Side-chain changes in a minibinder against Smc

The target is the chromosome partition protein Smc from Candidatus Lokiarchaeota, possibly a single domain of it.

Target sequence: MPIVTHEDAIELAKLDVEVAHLFTKIAHKINSLGSQEKKLGEMYQSYGKDLQEYLRKLRDKSKQMDVLSREEHSGVESEDVADCKKKIHDVDDQIKMIEGFYDRLKDLSLQKKGLTKKMEEYSKLVVHNAKIRKQIVMLGLKIEKSKNKMVAAESISTDEDKMKDIDREFERSNKEIYKKWDQIMDERGEVNQCWSALKDSIDEFE

Starting binder sequence: RRRLRVFRRLIRSFRRRIRYSGGNSVYYYYYAYYVLVALLKLIDDVDDDDDDDEESREEKNDLLDIVVDFFLEIMPL

Computed backbone of the complex, before any changes:
Amino acid sequence: MPIVTHEDAIELAKLDVEVAHLFTKIAHKINSLGSQEKKLGEMYQSYGKDLQEYLRKLRDKSKQMDVLSREEHSGVESEDVADCKKKIHDVDDQIKMIEGFYDRLKDLSLQKKGLTKKMEEYSKLVVHNAKIRKQIVMLGLKIEKSKNKMVAAESISTDEDKMKDIDREFERSNKEIYKKWDQIMDERGEVNQCWSALKDSIDEFE
Amino acid sequence: RRRLRVFRRLIRSFRRRIRYSGGNSVYYYYYAYYVLVALLKLIDDVDDDDDDDEESREEKNDLLDIVVDFFLEIMPL
């Protein structure tokens, strides 16, 4: 295993920052796609409202035709009533499918928003962690140089106390990163479930 | 679909190289950074060719999920 030098540790911290920026870019692309899905859902919702109004009119027409059929002693009206009831059934099915698309797209967009918020928070935690790692390296070098030059023991003791504080901050930062990583795993699962449900709905509609 | 094969090939190549590196942290991050940049460029190509149709949205969803999955694999637990 290669030895991690102070230069290597600084370079690794710089690379973590660059990786965090890429993760933020990924989050923005996911959020943009979620926004498109939300807008598509709103289009389906608007169309569904138009179909509900048309359905209301069909039901009123069906009731009027049924009344006229009962006032006549002929079965002639039953064919026209049957045709209207078939349209009512078909339109009602379309409304249910459209409401399903709207619900699936809305849920997908909301879950993507939750995921991307956590991805951005994760990126900030990584950047903060990298800053702490740089501070640890630089303070460690200062302490080593001070000991080699026989600098006053009081000055070295002060810097060693600072190192203890920074080490505690590093431990807390690492725990926050792992916790956020777990949250992203969970949110990714939720997004994937919503995505699968939407794809299943699209296949059935076609 | 060709883009999904390219993504999977890049990720597979990364896994092989990490195994052979013996866990060198510098190699790990350089390879991870390179793969992430390549994946993002391929996604940008999809965005540039996008006619905003359903097939394009499905491709983006699949590609972005693969990228997130890869990122979660390469970052320390």
């Amino acid at each position: 295993m290669p030895i991690v030098t102070h230069e290597d540790a600084i370079e690794l911290a710089k690379l973590d920052v660059e990786v965090a920026h890429l993760f933020t870019k990924i989050a923005h692309k996911i959020n943009s796609l979620g926004s498109q899905e939300k807008k598509l859902g709103e289009m389906y919702q608007s169309y569904g409202k138009d179909l509900q109004e048309y359905l209301r009119k069909l039901r009123d027409k069906s009731k009027q035709m049924d009344v006229l059929s009962r006032e006549e002693h002929s079965g002639v009206e039953s064919e026209d009533v049957a045709d209207c009831k078939k349209k009512i059934h078909d339109v009602d099915d379309q409304i249910k499918m459209i409401e399903g698309f709207y619900d699936r797209l809305k849920d997908l967009s909301l879950q993507k928003k939750g995921l991307t918020k956590k991805m951005e928070e994760y990126s900030k935690l990584v950047v903060h962690n990298a800053k702490i790692r740089k501070q640890i390296v630089m303070l460690g070098l200062k302490i080593e140089k001070s000991k080699n030059k026989m600098v006053a023991a009081e000055s070295i003791s002060t810097d060693e106390d600072k190192m203890k504080d920074i080490d505690r901050e590093f431990e807390r930062s690492n725990k926050e990163i792992y916790k956020k990583w777990d949250q992203i795993m969970d949110e990714r699962g939720e997004v994937n479930q919503c995505w699968s449900a939407l794809k299943d709905s699209i296949d059935e509609f076609e | 679909r060709r883009r999904l094969r390219v993504f999977r090939r890049l990720i597979r190549s990364f896994r092989r190289r990490i195994r052979y590196s013996g866990g060198n942290s510098v190699y790990y991050y350089y390879y991870a950074y390179y793969v992430l940049v390549a994946l993002l460029k391929l996604i940008d190509d999809v965005d540039d060719d996008d006619d905003d149709d359903e097939e394009s949205r499905e491709e983006k969803n699949d590609l972005l999920d693969i990228v997130v999955d890869f990122f979660l694999e390469i970052m320390p637990l």

All structures and binding effects described here are computed predictions rather than measurements.

The first variant makes three changes to the binder: S25M, E58V and V68W. S25, in helix 2, grazes target L12, while in helix 3, E58 rests on target W195 and V68 on target M119 and R188. Predicted affinity is essentially unchanged, and the starting design remains the incumbent. W68 additionally reaches target F23, W181 and I184, but losses elsewhere, including binder F71's contact with target Y122, may offset this.

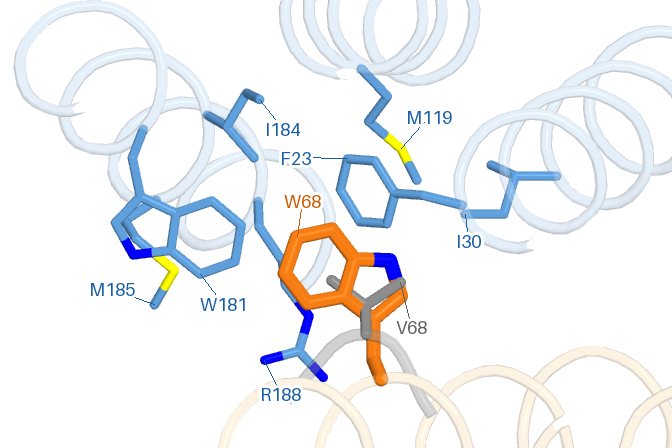
V68W among target F23, M119, W181, I184 and R188, with the old side chain gray, the new one orange and target residues blue. Here and below, any dashes link polar atoms that lie close in one sampled model; the text goes by what most predictions agree on, which may be fewer bonds.

The next variant combines L36Q, E58R and L64E. L36, in helix 2, touches target L22; E58 touches target W195; and L64, in helix 3, lies against target K29 and I30. It ranks far worse and is discarded. No reliable bound structure emerges. Making two interface leucines polar or charged is a plausible cause, though no change is isolated.

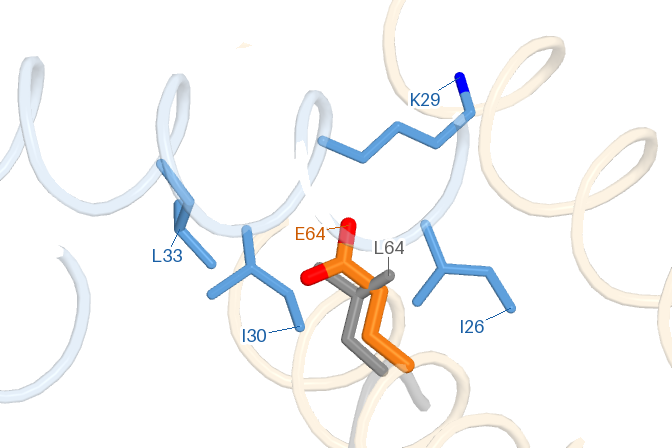
L64E overlaid on the earlier design's pose, near target I26, K29, I30 and L33.

S25A, Y30F and V68A come next. S25 grazes target L12, Y30 in helix 2 hydrogen-bonds to target E11 and touches L15, and V68 meets target M119 and R188. This variant is predicted to bind far worse and is dropped. Its placement on the target is uncertain, but phenylalanine lacks the hydroxyl that could bond to E11, and alanine fills less space than valine. Either loss may matter.

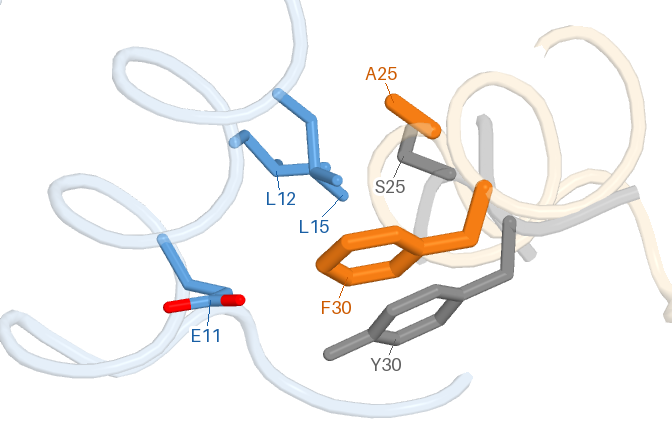
Y30F and S25A overlaid on the earlier design's pose, near target E11, L12 and L15.

L36K, V67Q and F71Y alter three nonpolar binder residues. L36 touches target L22, while in helix 3, V67 touches target I26 and F71 sits among target V19, F23 and Y122. Predicted affinity decreases sharply, and the incumbent stands. Again there is no trustworthy pose. Charged and polar groups probably shed water at these hydrophobic sites without finding compensating partners.

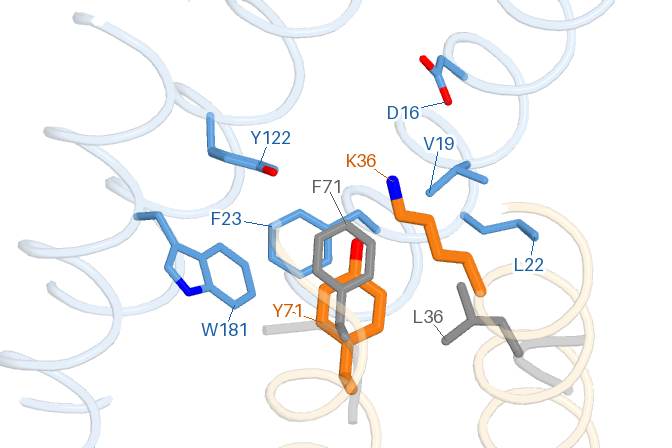
F71Y and L36K with target V19, L22, F23 and Y122.

E54K reverses a charge in helix 3, where the glutamate touches target I202 and lies near the similarly charged E206. The variant ranks about the same and is not retained. K54 forms a salt bridge with target D203, but binder L77 loses its packing against target Y178 and W181, perhaps cancelling the gain.

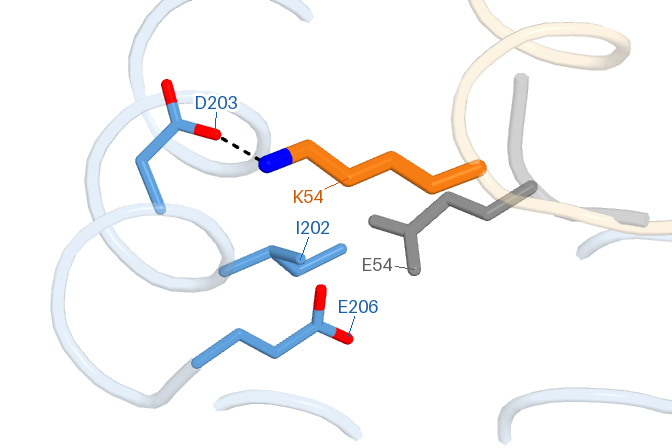
E54K beside target I202, D203 and E206.

L77I changes the binder's terminal loop residue, which lies against target Y178 and W181 and makes a backbone hydrogen bond to Y178. Predicted affinity holds steady, so leucine stays. Isoleucine keeps both packing partners without the hydrogen bond, suggesting that this bond contributes little.

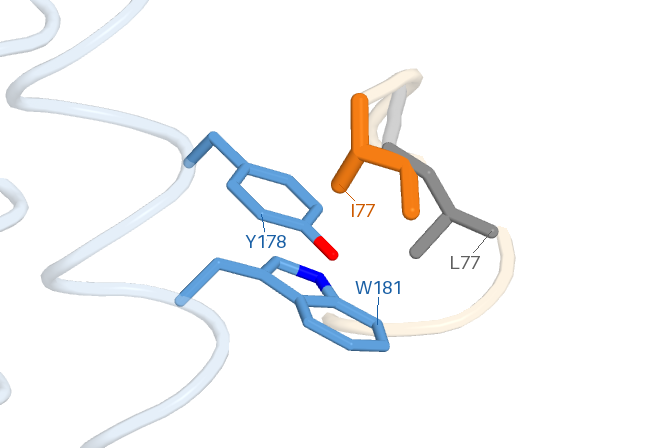
L77I beside target Y178 and W181.

R57I replaces a helix 3 arginine that touches target L33. The variant is predicted to bind better and becomes the incumbent. I57 contacts target L33, Q36, E37, L40 and W195, and binder K60 gains a hydrogen bond to target Q36. A compact, branched hydrocarbon seems to fit between these leucines and the tryptophan better than a long, charged side chain.

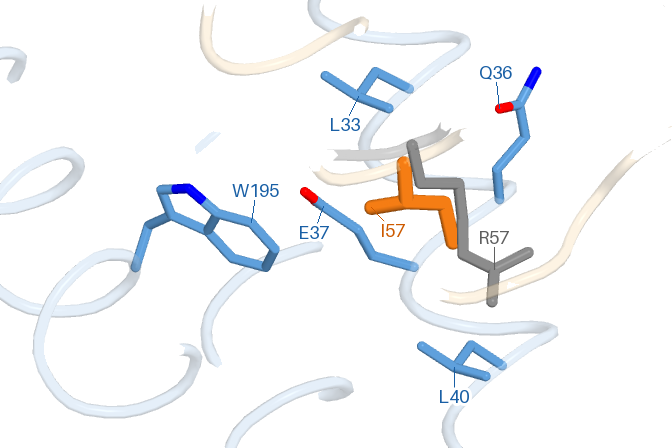
R57I among target L33, Q36, E37, L40 and W195.

On this background come I43Y and E58R. I43, in helix 2, leans on target K29. E58 now touches target W195 and forms a salt bridge with K199, but also lies near the acidic D203. Predicted affinity increases, and both changes are carried forward. Y43 keeps the same partner, while R58 retains its packing, hydrogen-bonds to the backbone of target K199 and pairs with D203. Turning repulsion into attraction is a likely contributor, although the tyrosine's share cannot be separated. The result also suggests that the leucine changes caused the earlier setback involving E58R.

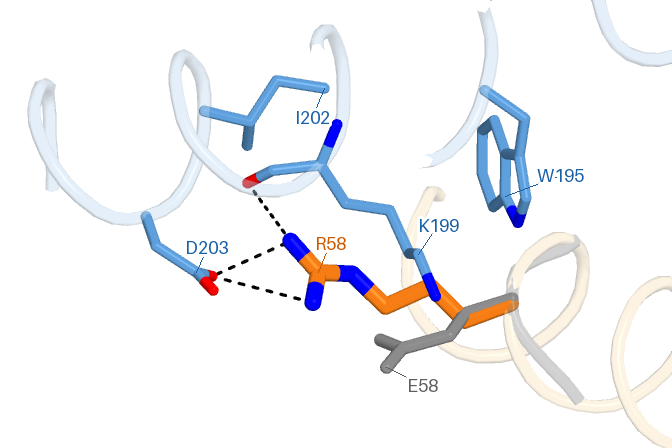
E58R with target W195, K199, I202 and D203.

M75Q changes a binder loop methionine that touches target V19 and W181. The variant ranks level with the incumbent, which stays. Glutamine keeps the W181 contact and trades V19 for a hydrogen bond to target Y122, apparently an even exchange.

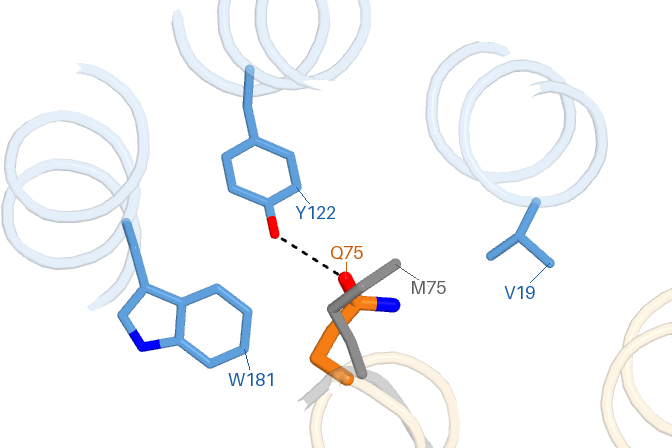
M75Q near target V19, Y122 and W181.

The following variant joins Y29K and Y30R, both in helix 2, to M75Q. Y29 touches target L12, L15 and D16, hydrogen-bonding to the last; Y30 now touches only target L15; and M75 meets target V19 and W181. It is expected to be a stronger binder, and all three changes enter the incumbent. K29 and R30 form salt bridges with target D16 and E11 respectively, and both still lie against L15. Since M75Q alone is neutral, the basic pair probably supplies the gain, with charged tips suited to the acids and hydrocarbon stems to the leucine.

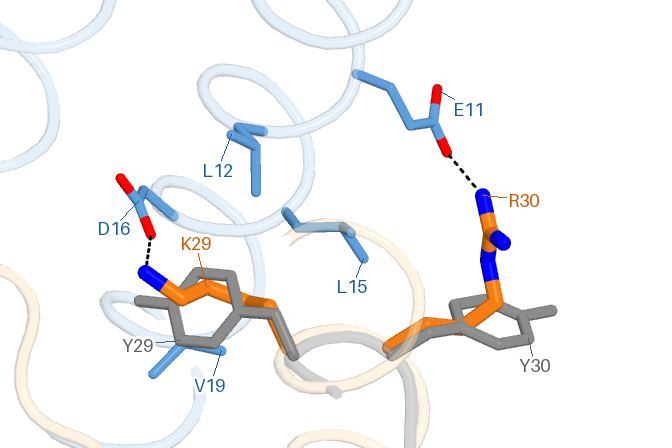
Y29K and Y30R with target E11, L12, L15 and D16.

Y33V, V46A and L72F are then tested together. In helix 2, Y33 covers target E18, V19 and L22, and V46 has no lasting target contact. L72, in helix 3, touches target W181 and M185. Predicted affinity is much the same, and none is kept. V33 only brushes the target, whereas F72 adds target F23 and I184, so a loss and a gain might balance, or both might be unimportant.

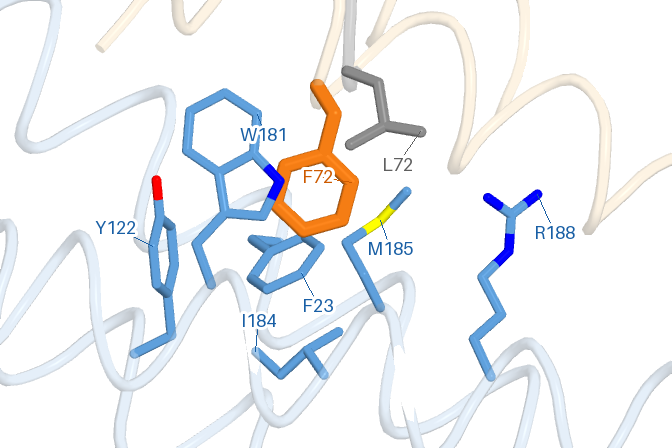
L72F with target F23, Y122, W181, I184 and M185.

L72F alone replaces the same leucine against target W181 and M185. It too ranks about the same and is set aside. The ring again reaches target F23 and I184, so these added contacts seem to be worth little. By inference, Y33V and V46A also cost little.

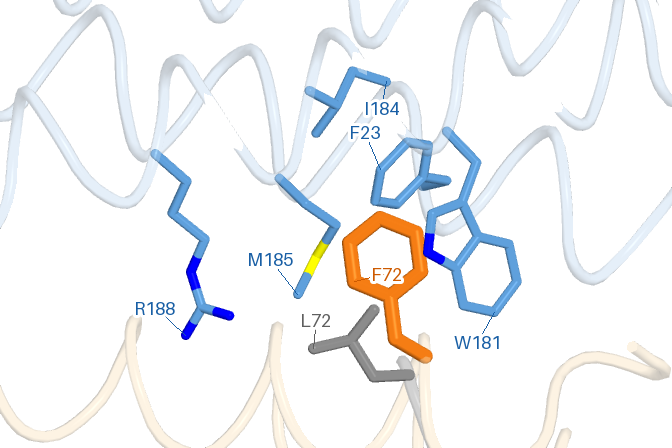
L72F among target F23, W181, I184, M185 and R188.

L64M changes a binder leucine now lying against target K29, I30 and L33. The variant is predicted to bind about as well, leaving the incumbent in place. Methionine retains target K29 and I30, although both it and binder I57 lose L33. The site appears to tolerate another hydrophobic side chain of similar size.

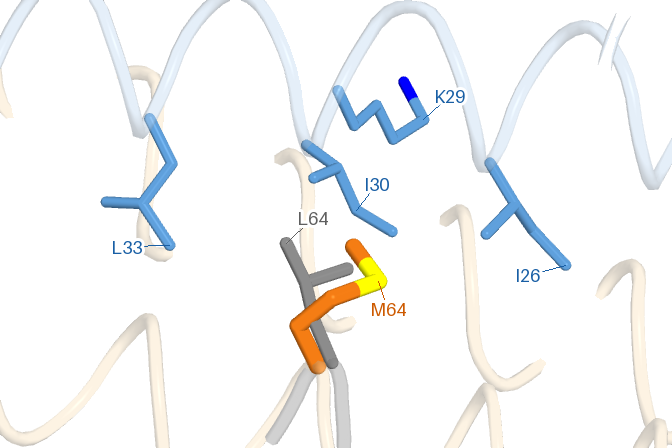
L64M beside target I26, K29, I30 and L33.

L40Q and K60N follow. L40, in helix 2, touches target L22, I26 and K29, while K60, in helix 3, touches target L33 and hydrogen-bonds to Q36. The variant is expected to be a weaker binder and is rejected. Q40 meets only target K25, N60 keeps L33 but loses the hydrogen bond, and binder L36 loses target L22. Both the reduced hydrophobic cover and asparagine's shorter reach may contribute.

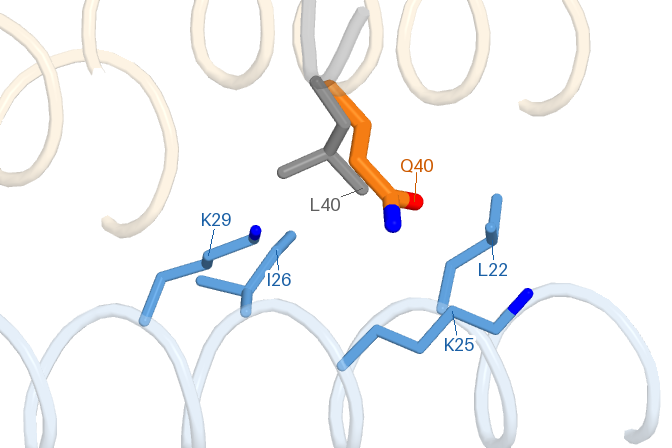
L40Q with target L22, K25, I26 and K29.

Another variant combines N24D, V67I and L72F. The binder's loop residue N24 has no persistent target contact, V67 touches target I26, and L72 touches target W181 and M185. Predicted affinity shows no clear shift, and the incumbent remains. D24 finds no steady partner, I67 keeps target I26, and F72 again adds target F23 and I184. Slightly larger hydrophobic residues seem tolerated here without benefit.

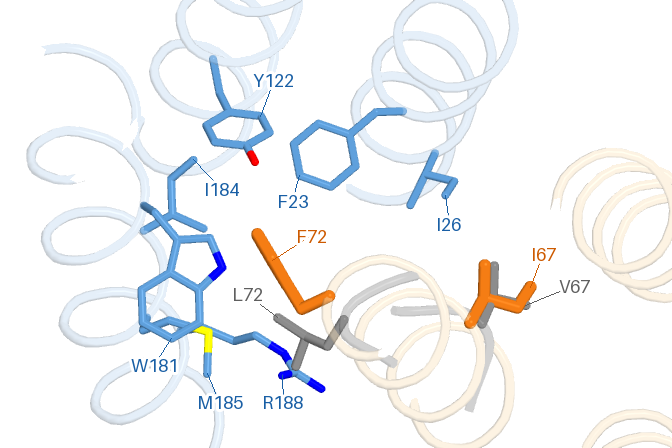
L72F and V67I with target F23, I26, W181, I184 and M185.

The best design overall carries Y29K, Y30R, I43Y, R57I, E58R and M75Q. It is predicted to bind far better than the starting design, and its interface is modelled with confidence.

Final binder sequence: RRRLRVFRRLIRSFRRRIRYSGGNSVYYKRYAYYVLVALLKLYDDVDDDDDDDEESIREKNDLLDIVVDFFLEIQPL

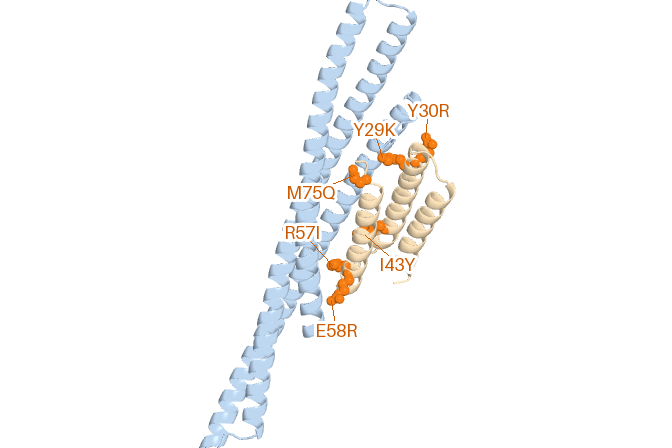
The final complex, with the target pale blue, the binder pale orange and side chains that differ from the start as orange spheres.

Against this target, the predictions favor a hydrophobic core flanked by complementary charges. Binder L36, L40, L64, V67 and F71 cover the target helix from V19 to L33, and isoleucine at binder position 57, the only change to improve the ranking alone, extends this cover toward target L40. Long basic side chains are favored at binder positions 29, 30 and 58, facing target D16, E11 and D203, although that evidence comes from combined changes. The final model also retains polar links from binder D44 to target K29, K60 to target Q36, N61 to target E37 and K112, and D65 and D69 to target R188.

The predictions disfavor polar or charged replacements in the core: every variant with such changes at binder positions 36, 40, 64, 67 or 71 ranks worse, though none isolates one position. Shortening binder K60 or V68 warrants similar caution. Positions 64, 67, 68 and 72 accept other hydrophobic residues of similar or greater size, but added bulk there brings no evident gain in predicted affinity.